Sequence edits to a nanobody against a GH25 family lysozyme

The target is a GH25 family lysozyme from Lactobacillales: GASSNKQANTDTILYGMRRIKQAGYTPMYYSYKPFTLQYVYYQQILAEFPDSLWMAAYPNYNVTPYPNYNVFPSMDGVAIYQFTSTYVAGGLDGNIDLTGITDNGYNGSIKDDDGKVTVKPDTETPAIDQGQQANDTPKNDIKAGFKVKVNFSASTWSTGQVIPQWVKGNSYTVKEVSGTKVLLDGIMSWINRKDVE

The starting nanobody, numbered sequentially like the target, is: QVQLQESGGGLVQPGGSLRLSCAASGDTSGIFSMGWYRQAPGHQRELVAVKLNEGIARYTESVKGRFTISRDNARKMVYLQMNSLKPEDTAVYYCNAKDLIPGIGFGLIYKYWGQGTQVTVSS

Computed backbone of the complex, before any changes:
Amino acid sequence: GASSNKQANTDTILYGMRRIKQAGYTPMYYSYKPFTLQYVYYQQILAEFPDSLWMAAYPNYNVTPYPNYNVFPSMDGVAIYQFTSTYVAGGLDGNIDLTGITDNGYNGSIKDDDGKVTVKPDTETPAIDQGQQANDTPKNDIKAGFKVKVNFSASTWSTGQVIPQWVKGNSYTVKEVSGTKVLLDGIMSWINRKDVE
Amino acid sequence: QVQLQESGGGLVQPGGSLRLSCAASGDTSGIFSMGWYRQAPGHQRELVAVKLNEGIARYTESVKGRFTISRDNARKMVYLQMNSLKPEDTAVYYCNAKDLIPGIGFGLIYKYWGQGTQVTVSS
């Protein structure tokens, strides 16, 4: 379980990941975006284990045989996207490798001048390109008149009030942009731009 | 644990066909991908084909159009149909499965390998 102490949560996760690495496996941080932002210093995880985020974000609970990047959990270092818990009827987790980390772990990886590590896949895939584009898309380009989708990971409006479940996963026209906030036409509520895509 | 058993290797003439099979047993519920790698004498093991799900398959360039990977989830099988075989396809072919094992706040990537099956393309 999580605690309110972000550093304690982070230290516990890092300890587990170090033990996995010591045992000869490739460790991953497994979670979802709202929990991570609230309870974990995930940059500390990425500093030690680059590209180690294995993040879940589902479009709904229907059978979902392919990733839906409209609900992608945009963060630095997402390497595996768990796009569903209902890959088949009755349930099954569906995952897609966005970087090739499942091929070789960190073997053959390259570290650039800024310390960023790029893993070496066995071959290129369209999922790698799509995931990199989803991760790299700056949210600064949201303007009035654009359509945006409220992430399933969104929890509260800019005012702190809880976002109803029926809002999540739906698209709305942006009426106004103010700094890091956008006003969604129709429902007339301000949402943080990190919670829309 | 997952155990992988290959079959279907053998000797075939250039231009011929073979179908490799790989049966998975054990707890296969977490298997993320299944596929085939090959290793010729003096070379590193290389990817041949991998199947993530029904709609996603990857192939190394040298086998595109000639090899087809398929997966029968009900029978826990993966197949490699190899057509238009060439002498350079001669190698030991290994079945591979990748499992994503979640824990509390973290997880790991685990790989399973079969023992290999020899494919020899020769006159």
């Amino acid at each position: 379980g999580a605690s309110s102490n972000k550093q304690a949560n982070t230290d516990t996760i890092l300890y587990g990941m170090r033990r996995i690495k010591q045992a000869g496996y490739t460790p991953m941080y497994y979670s979802y975006k709202p929990f991570t932002l609230q309870y974990v210093y995930y940059q500390q995880i990425l500093a030690e284990f680059p590209d180690s985020l294995w993040m879940a974000a589902y479009p709904n609970y229907n059978v979902t045989p392919y990733p839906n990047y409209n609900v992608f959990p945009s963060m630095d270092g997402v390497a595996i996207y768990q796009f569903t818990s209902t890959y088949v009827a009755g349930g099954l987790d569906g995952n897609i490798d966005l970087t090739g980390i499942t091929d070789n772990g960190y073997n053959g990886s390259i570290k650039d001048d800024d310390g960023k590590v790029t893993v070496k896949p066995d071959t290129e895939t369209p999922a790698i390109d799509q995931g990199q584009q989803a991760n790299d898309t700056p949210k600064n380009d949201i303007k009035a008149g654009f359509k945006v989708k409220v992430n399933f990971s969104a929890s509260t409006w800019s005012t702190g009030q809880v976002i109803p479940q029926w809002v999540k996963g739906n698209s709305y026209t942006v009426k106004e942009v103010s700094g890091t906030k956008v006003l969604l036409d129709g429902i007339m509520s301000w949402i943080n731009r990190k919670d829309v895509e | 644990q997952v155990q992988l058993q290959e079959s279907g290797g053998g000797l075939v003439q250039p231009g011929g066909s073979l179908r490799l099979s790989c049966a998975a047993s054990g707890d296969t519920s977490g298997i993320f991908s299944m596929g085939w790698y090959r290793q010729a004498p003096g070379h590193q093991r290389e990817l041949v084909a991998v199947k993530l799900n029904e709609g996603i398959a990857r192939y190394t360039e040298s086998v595109k159009g000639r090899f087809t990977i398929s997966r029968d989830n009900a029978r826990k099988m993966v197949y490699l149909q190899m057509n238009s075989l060439k002498p350079e396809d001669t190698a030991v072919y290994y079945c591979n499965a990748k499992d994503l094992i979640p824990g509390i706040g973290f997880g790991l990537i685990y790989k399973y390998w079969g023992q290999g099956t020899q494919v020899t393309v020769s006159s």

All structures and binding effects described here are computed, and would have to be confirmed by experiment.

The first mutant carries L108H in CDR3, where the leucine lies against target Ile20 and Tyr25. The edit is predicted to impair binding, so the starting design remains the reference for comparison. Histidine reaches the same two residues, but its polar ring probably suits this hydrophobic patch less well.

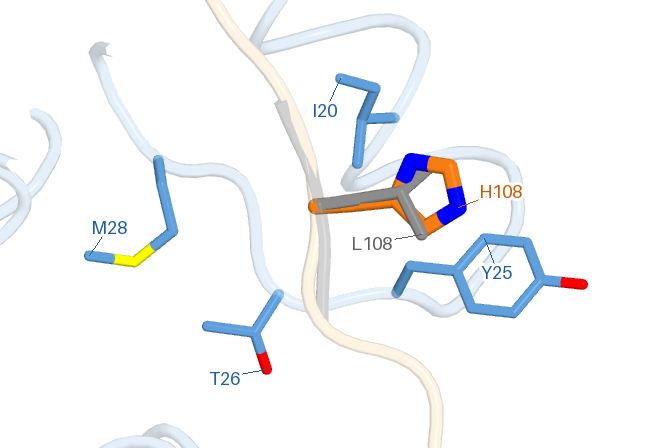
L108H beside target Ile20 and Tyr25, with the old side chain gray, the new one orange and target residues blue. These views use one predicted model apiece and draw its polar contacts as dashes; the text follows the consensus of the predictions, so the two can differ.

G105Y and F106H alter adjacent CDR3 residues. Gly105 shares a backbone hydrogen bond with target Tyr30, and Phe106 covers the target's helical Gly16, Met17 and Ile20. Predicted affinity is essentially unchanged, and neither edit is kept. Tyr105 retains the bond and adds target Ile13 and Phe35, while His106 loses Met17, so a gain may offset a loss.

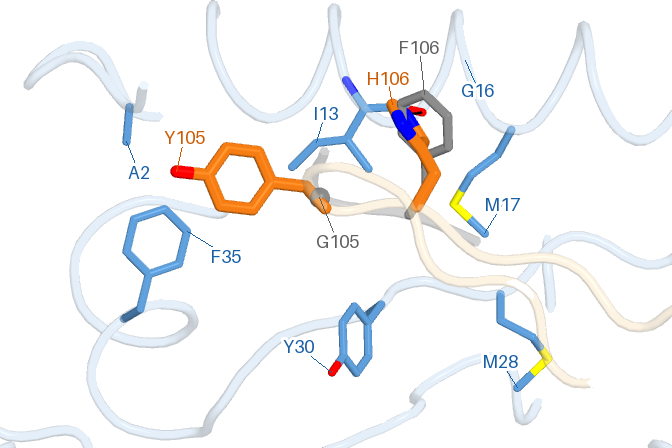
G105Y and F106H with target Ile13, Gly16, Met17, Tyr30 and Phe35.

R58K replaces a CDR2 arginine that touches target Thr123 and Thr125 and hydrogen-bonds to the Thr123 backbone. The modelled interaction is about as strong as before, and the reference stands. Lysine bonds to the target's Glu124 backbone and rests on Thr125 and Pro126, suggesting that either long, positively charged donor can engage this loop.

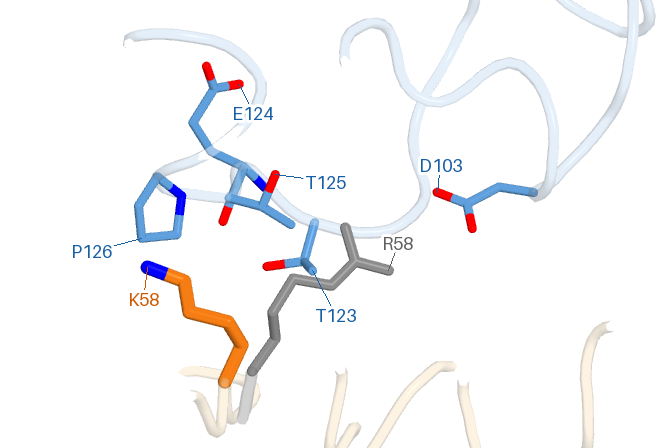
R58K beside the target loop from Thr123 to Pro126.

G103S adds a small side chain to a CDR3 residue that only grazes target Tyr30. Predicted binding stays level, and the edit is set aside. Serine makes the same marginal contact, apparently adding little to the interface.

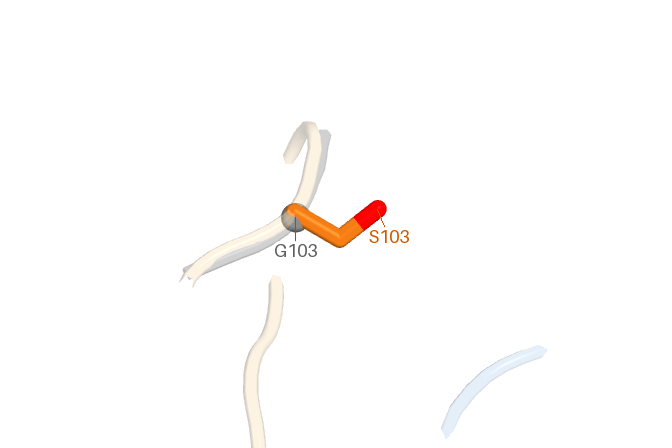
G103S, with no target residue near enough to be drawn.

L100E puts an acid in CDR3 where leucine nestles against target Trp54, Ile80 and Asn95. Predicted affinity falls sharply, and leucine is retained. The mutant cannot be placed reliably on the target, probably because burying a carboxylate in this largely nonpolar site is costly.

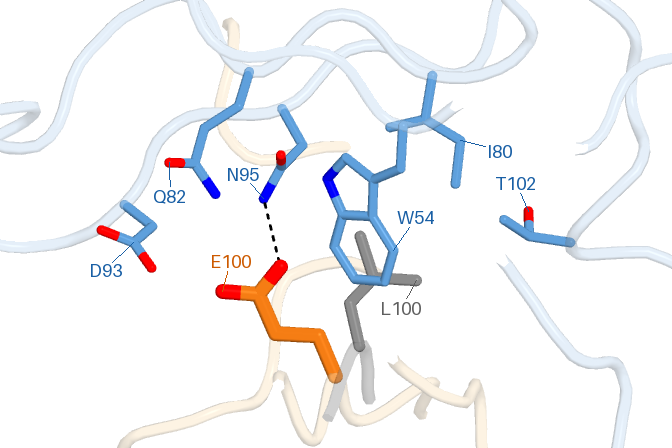
L100E with target Trp54, Ile80 and Asn95.

The next mutant combines L52K, P102N and G105R. Leu52 in CDR2 has no steady partner, Pro102 in CDR3 rests on target Tyr30 and Trp54, and Gly105 bonds to the Tyr30 backbone. The modelled interface is comparable to that of the reference, which stays. Lys52 forms salt bridges with target Asp97 and Asp103, and Asn102 keeps both aromatic neighbours. Arg105 preserves the backbone bond, hydrogen-bonds to target Ser31 and touches Phe35. The cost of stripping water from these polar groups may cancel the added contacts.

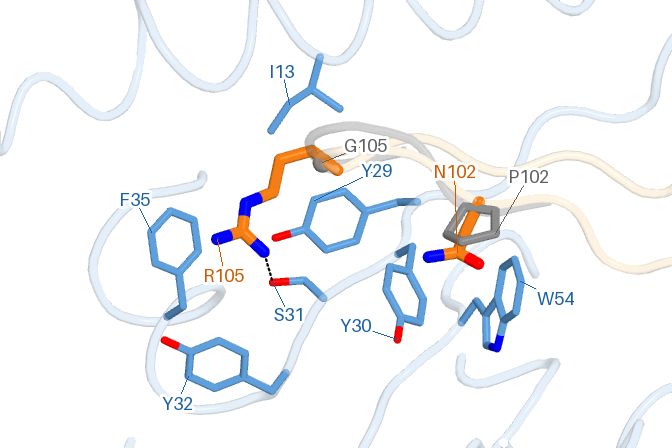
G105R and P102N with target Tyr30, Ser31, Phe35 and Trp54.

F106Q and G107W change the phenylalanine on target Gly16, Met17 and Ile20, and a glycine whose backbone pairs with that of target Met28. The modelled interaction gets much weaker, and both edits are dropped. No dependable binding geometry emerges. Glutamine may forfeit hydrophobic packing and tryptophan may crowd the paired backbones, but their effects cannot be separated.

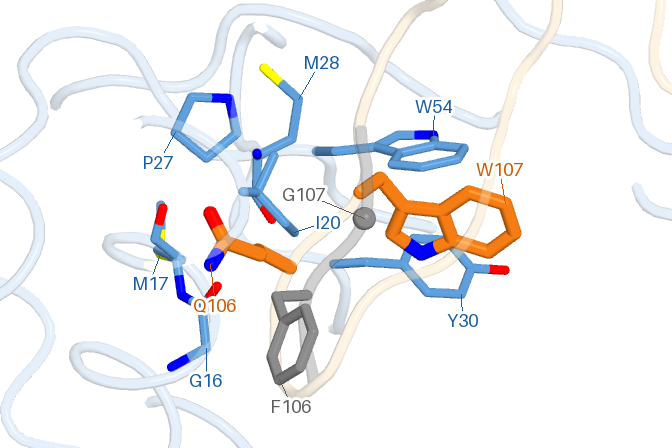
F106Q and G107W laid onto the reference pose, with target Gly16, Met17, Ile20 and Met28.

S29W, K98G and G105W are tested together. Ser29 in CDR1 brushes target Leu92, Lys98 in CDR3 touches target Thr102 and forms a salt bridge with Asp103, and Gly105 bonds to target Tyr30. Predicted affinity falls, leaving the reference in place. The mutant's placement is uncertain. Losing the salt bridge is a plausible cause, although either tryptophan could contribute.

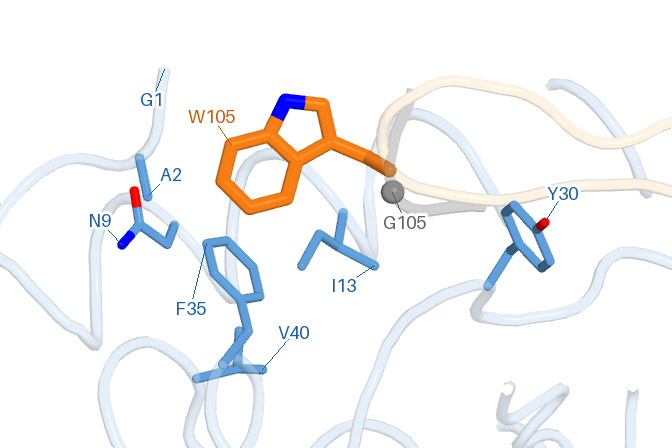
G105W with target Ile13, Tyr30 and Phe35.

I101L, F106M and I109N all lie in CDR3. Binder Ile101 skims target Trp54, and Phe106 covers the target helix around Ile20. Binder Ile109 pairs its backbone with target Thr26 and contacts the target's Thr26, Met28, Ile101 and Thr102. The combination is predicted to impair binding severely and is discarded. Without a reliable pose, reduced nonpolar packing at binder positions 106 and 109 is only a possible explanation.

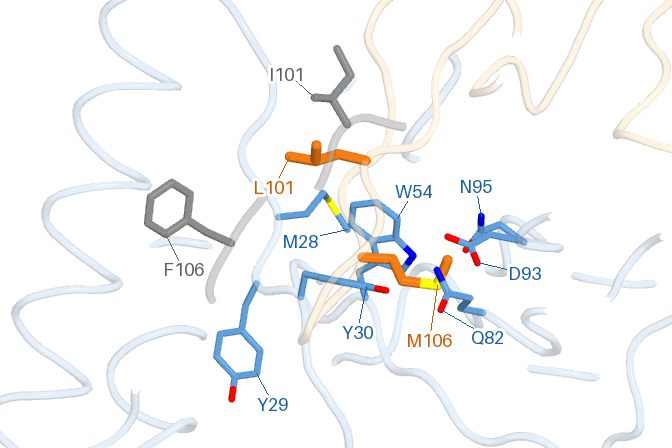
F106M and I101L laid onto the reference pose, with target Met28, Tyr30 and Trp54.

F32L and N53M change a CDR1 phenylalanine lying on target Asn95 and Thr102, and a CDR2 asparagine touching target Tyr87. The modelled interface improves greatly, and this mutant becomes the reference. Leu32 keeps the same partners, while Met53 spans target Tyr87, Gly94 and Asn95 and bonds to Tyr87 through its backbone. Elsewhere, binder Arg58 gains a bond to the target's Glu124 backbone, and Lys98 settles against target Asp103. Methionine's wider reach may explain the gain, though neither edit is tested alone.

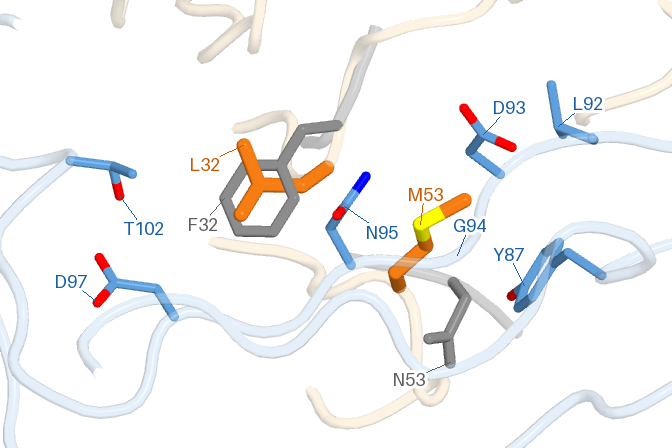
F32L and N53M with target Tyr87, Gly94, Asn95 and Thr102.

K98E and I109F reverse the charge facing target Asp103 and enlarge the residue contacting target Thr26, Met28, Ile101 and Thr102. Predicted affinity falls steeply, and the pair is not adopted. The complex has no well-defined arrangement. Repulsion between binder Glu98 and target Asp103 is a likely contributor, and phenylalanine may also fit poorly.

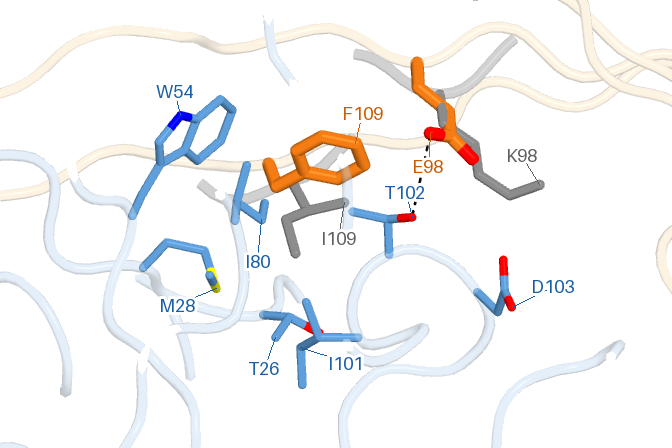
K98E and I109F with target Thr26, Met28, Thr102 and Asp103.

P102W replaces the proline seated on target Tyr30 and Trp54. The modelled interface deteriorates markedly, so proline stays. Tryptophan touches the same two rings, and binder Arg58 loses contact with target Pro126. These contacts hardly explain so large an effect, but proline's compact, rigid ring may help shape CDR3.

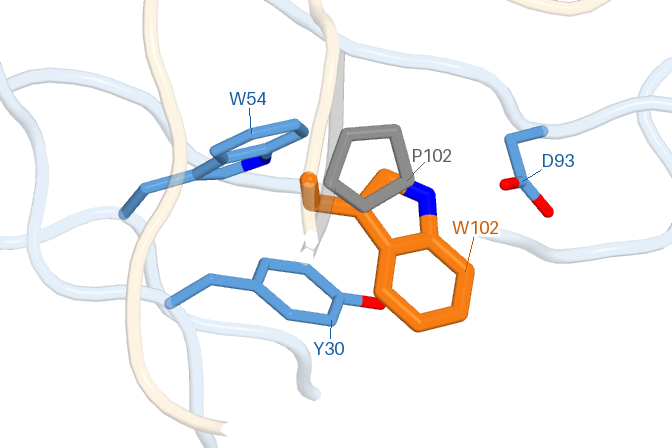
P102W with target Tyr30, Trp54 and Asp93.

I101L and P102M alter the binder isoleucine that skims target Trp54 and the proline on target Tyr30 and Trp54. The modelled interaction gets weaker, and the reference is unchanged. Both new residues keep their predecessors' contacts. The result would again fit a preference for a compact residue at binder position 102, although Leu101 may share responsibility.

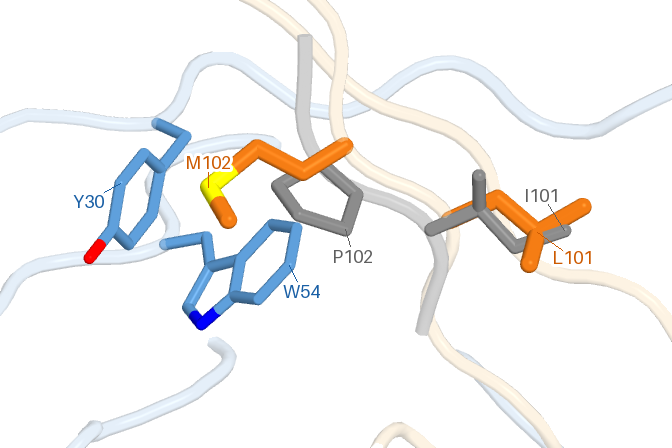
I101L and P102M with target Tyr30 and Trp54.

E54G removes a CDR2 side chain that leans on target Ile96. Predicted affinity rises, and the edit joins F32L and N53M in the reference. Gly54 takes over the backbone hydrogen bond to target Tyr87 from Met53, which now also reaches target Phe83. Glycine probably lets the loop settle more closely, while removing a charge from beside a nonpolar residue.

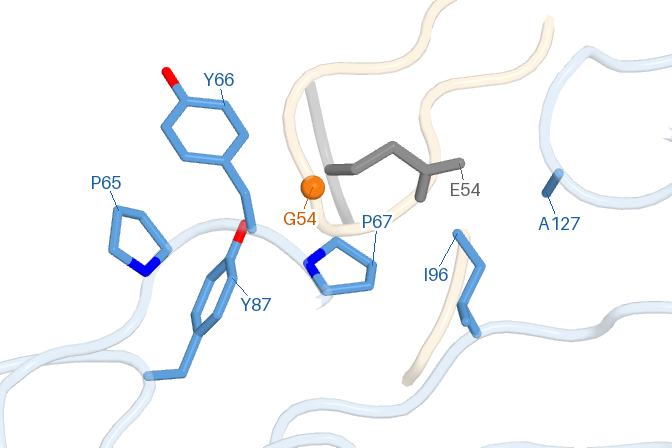
E54G with target Tyr66, Tyr87 and Ile96.

I101R, G103F and I109T are combined in CDR3. Binder Ile101 and Gly103 lightly touch target Trp54 and Tyr30, respectively, while Ile109 bonds to the target's Thr26 backbone and contacts its Thr26, Met28, Ile101 and Thr102. The mutant is predicted to improve binding and becomes the reference. Arg101 remains peripheral, and Phe103 only brushes target Ile20 and Tyr30. Thr109 keeps the backbone bond but loses target Met28 and Ile101, and binder Gly105 loses its bond to Tyr30. The contacts do not explain the gain, and no single edit can be credited.

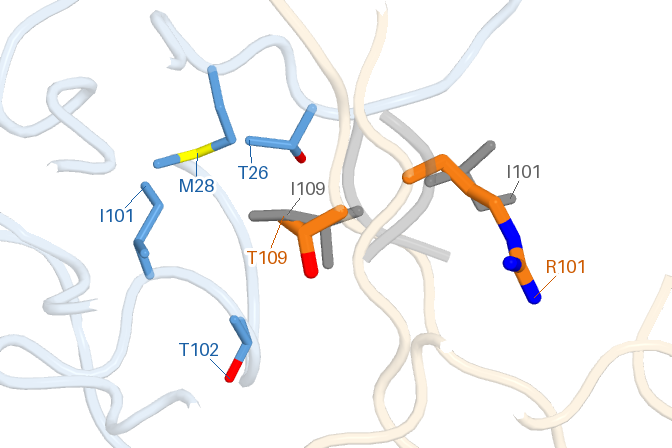
I109T and I101R with the target's Thr26, Met28, Ile101 and Thr102.

R58I replaces the arginine that now lies along target Thr123 and Pro126 and bonds to the Glu124 backbone. The modelled interaction gets far weaker, and arginine is retained. Isoleucine makes only glancing contact with this loop, and binder Leu32 loses target Asn95. Since lysine was tolerated, the position probably needs length and a charged hydrogen-bond donor.

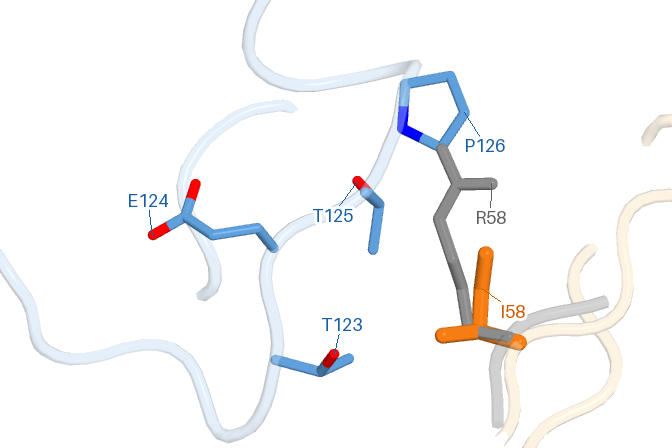
R58I beside target Thr123, Glu124, Thr125 and Pro126.

The best design carries F32L, N53M, E54G, I101R, G103F and I109T. Its interface is modelled with confidence, and it is predicted to bind far better than the starting nanobody. Its sequence is: QVQLQESGGGLVQPGGSLRLSCAASGDTSGILSMGWYRQAPGHQRELVAVKLMGGIARYTESVKGRFTISRDNARKMVYLQMNSLKPEDTAVYYCNAKDLRPFIGFGLTYKYWGQGTQVTVSS

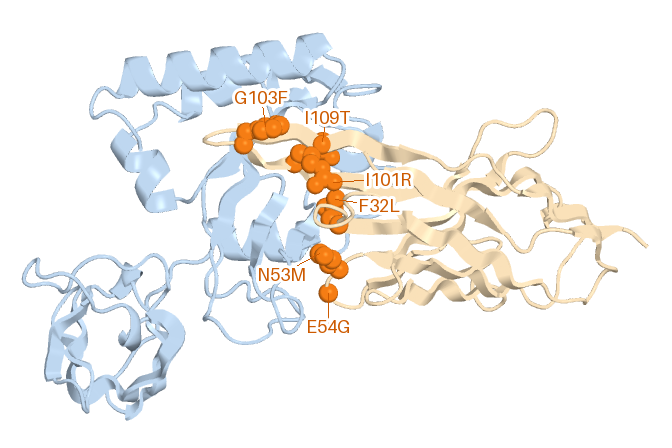
The final complex, with the target pale blue, the binder pale orange and side chains that differ from the start as orange spheres.

The predictions favor a CDR3 whose backbone pairs with target Met28 and Thr26 through binder positions 107 and 109. Glycine serves at 107, and beta-branched isoleucine or threonine at 109, although alternatives appear only in combined edits. Around this pairing, the binder does best with hydrophobic Leu100 against target Trp54 and Ile80, Leu108 against target Ile20 and Tyr25, and compact Pro102 on target Tyr30 and Trp54. An aromatic residue at 106 and a positive Lys98 facing target Asp103 also appear preferable.

In the other binder loops, the predictions favor Leu32 together with Met53 near target Asn95, glycine at 54, and arginine or lysine at 58 reaching the target's Thr123 to Pro126 loop. They argue against polar or charged replacements for binder Leu100 and Leu108, bulk at 102, a short nonpolar residue at 58 and, less directly, removing or reversing the charge at 98.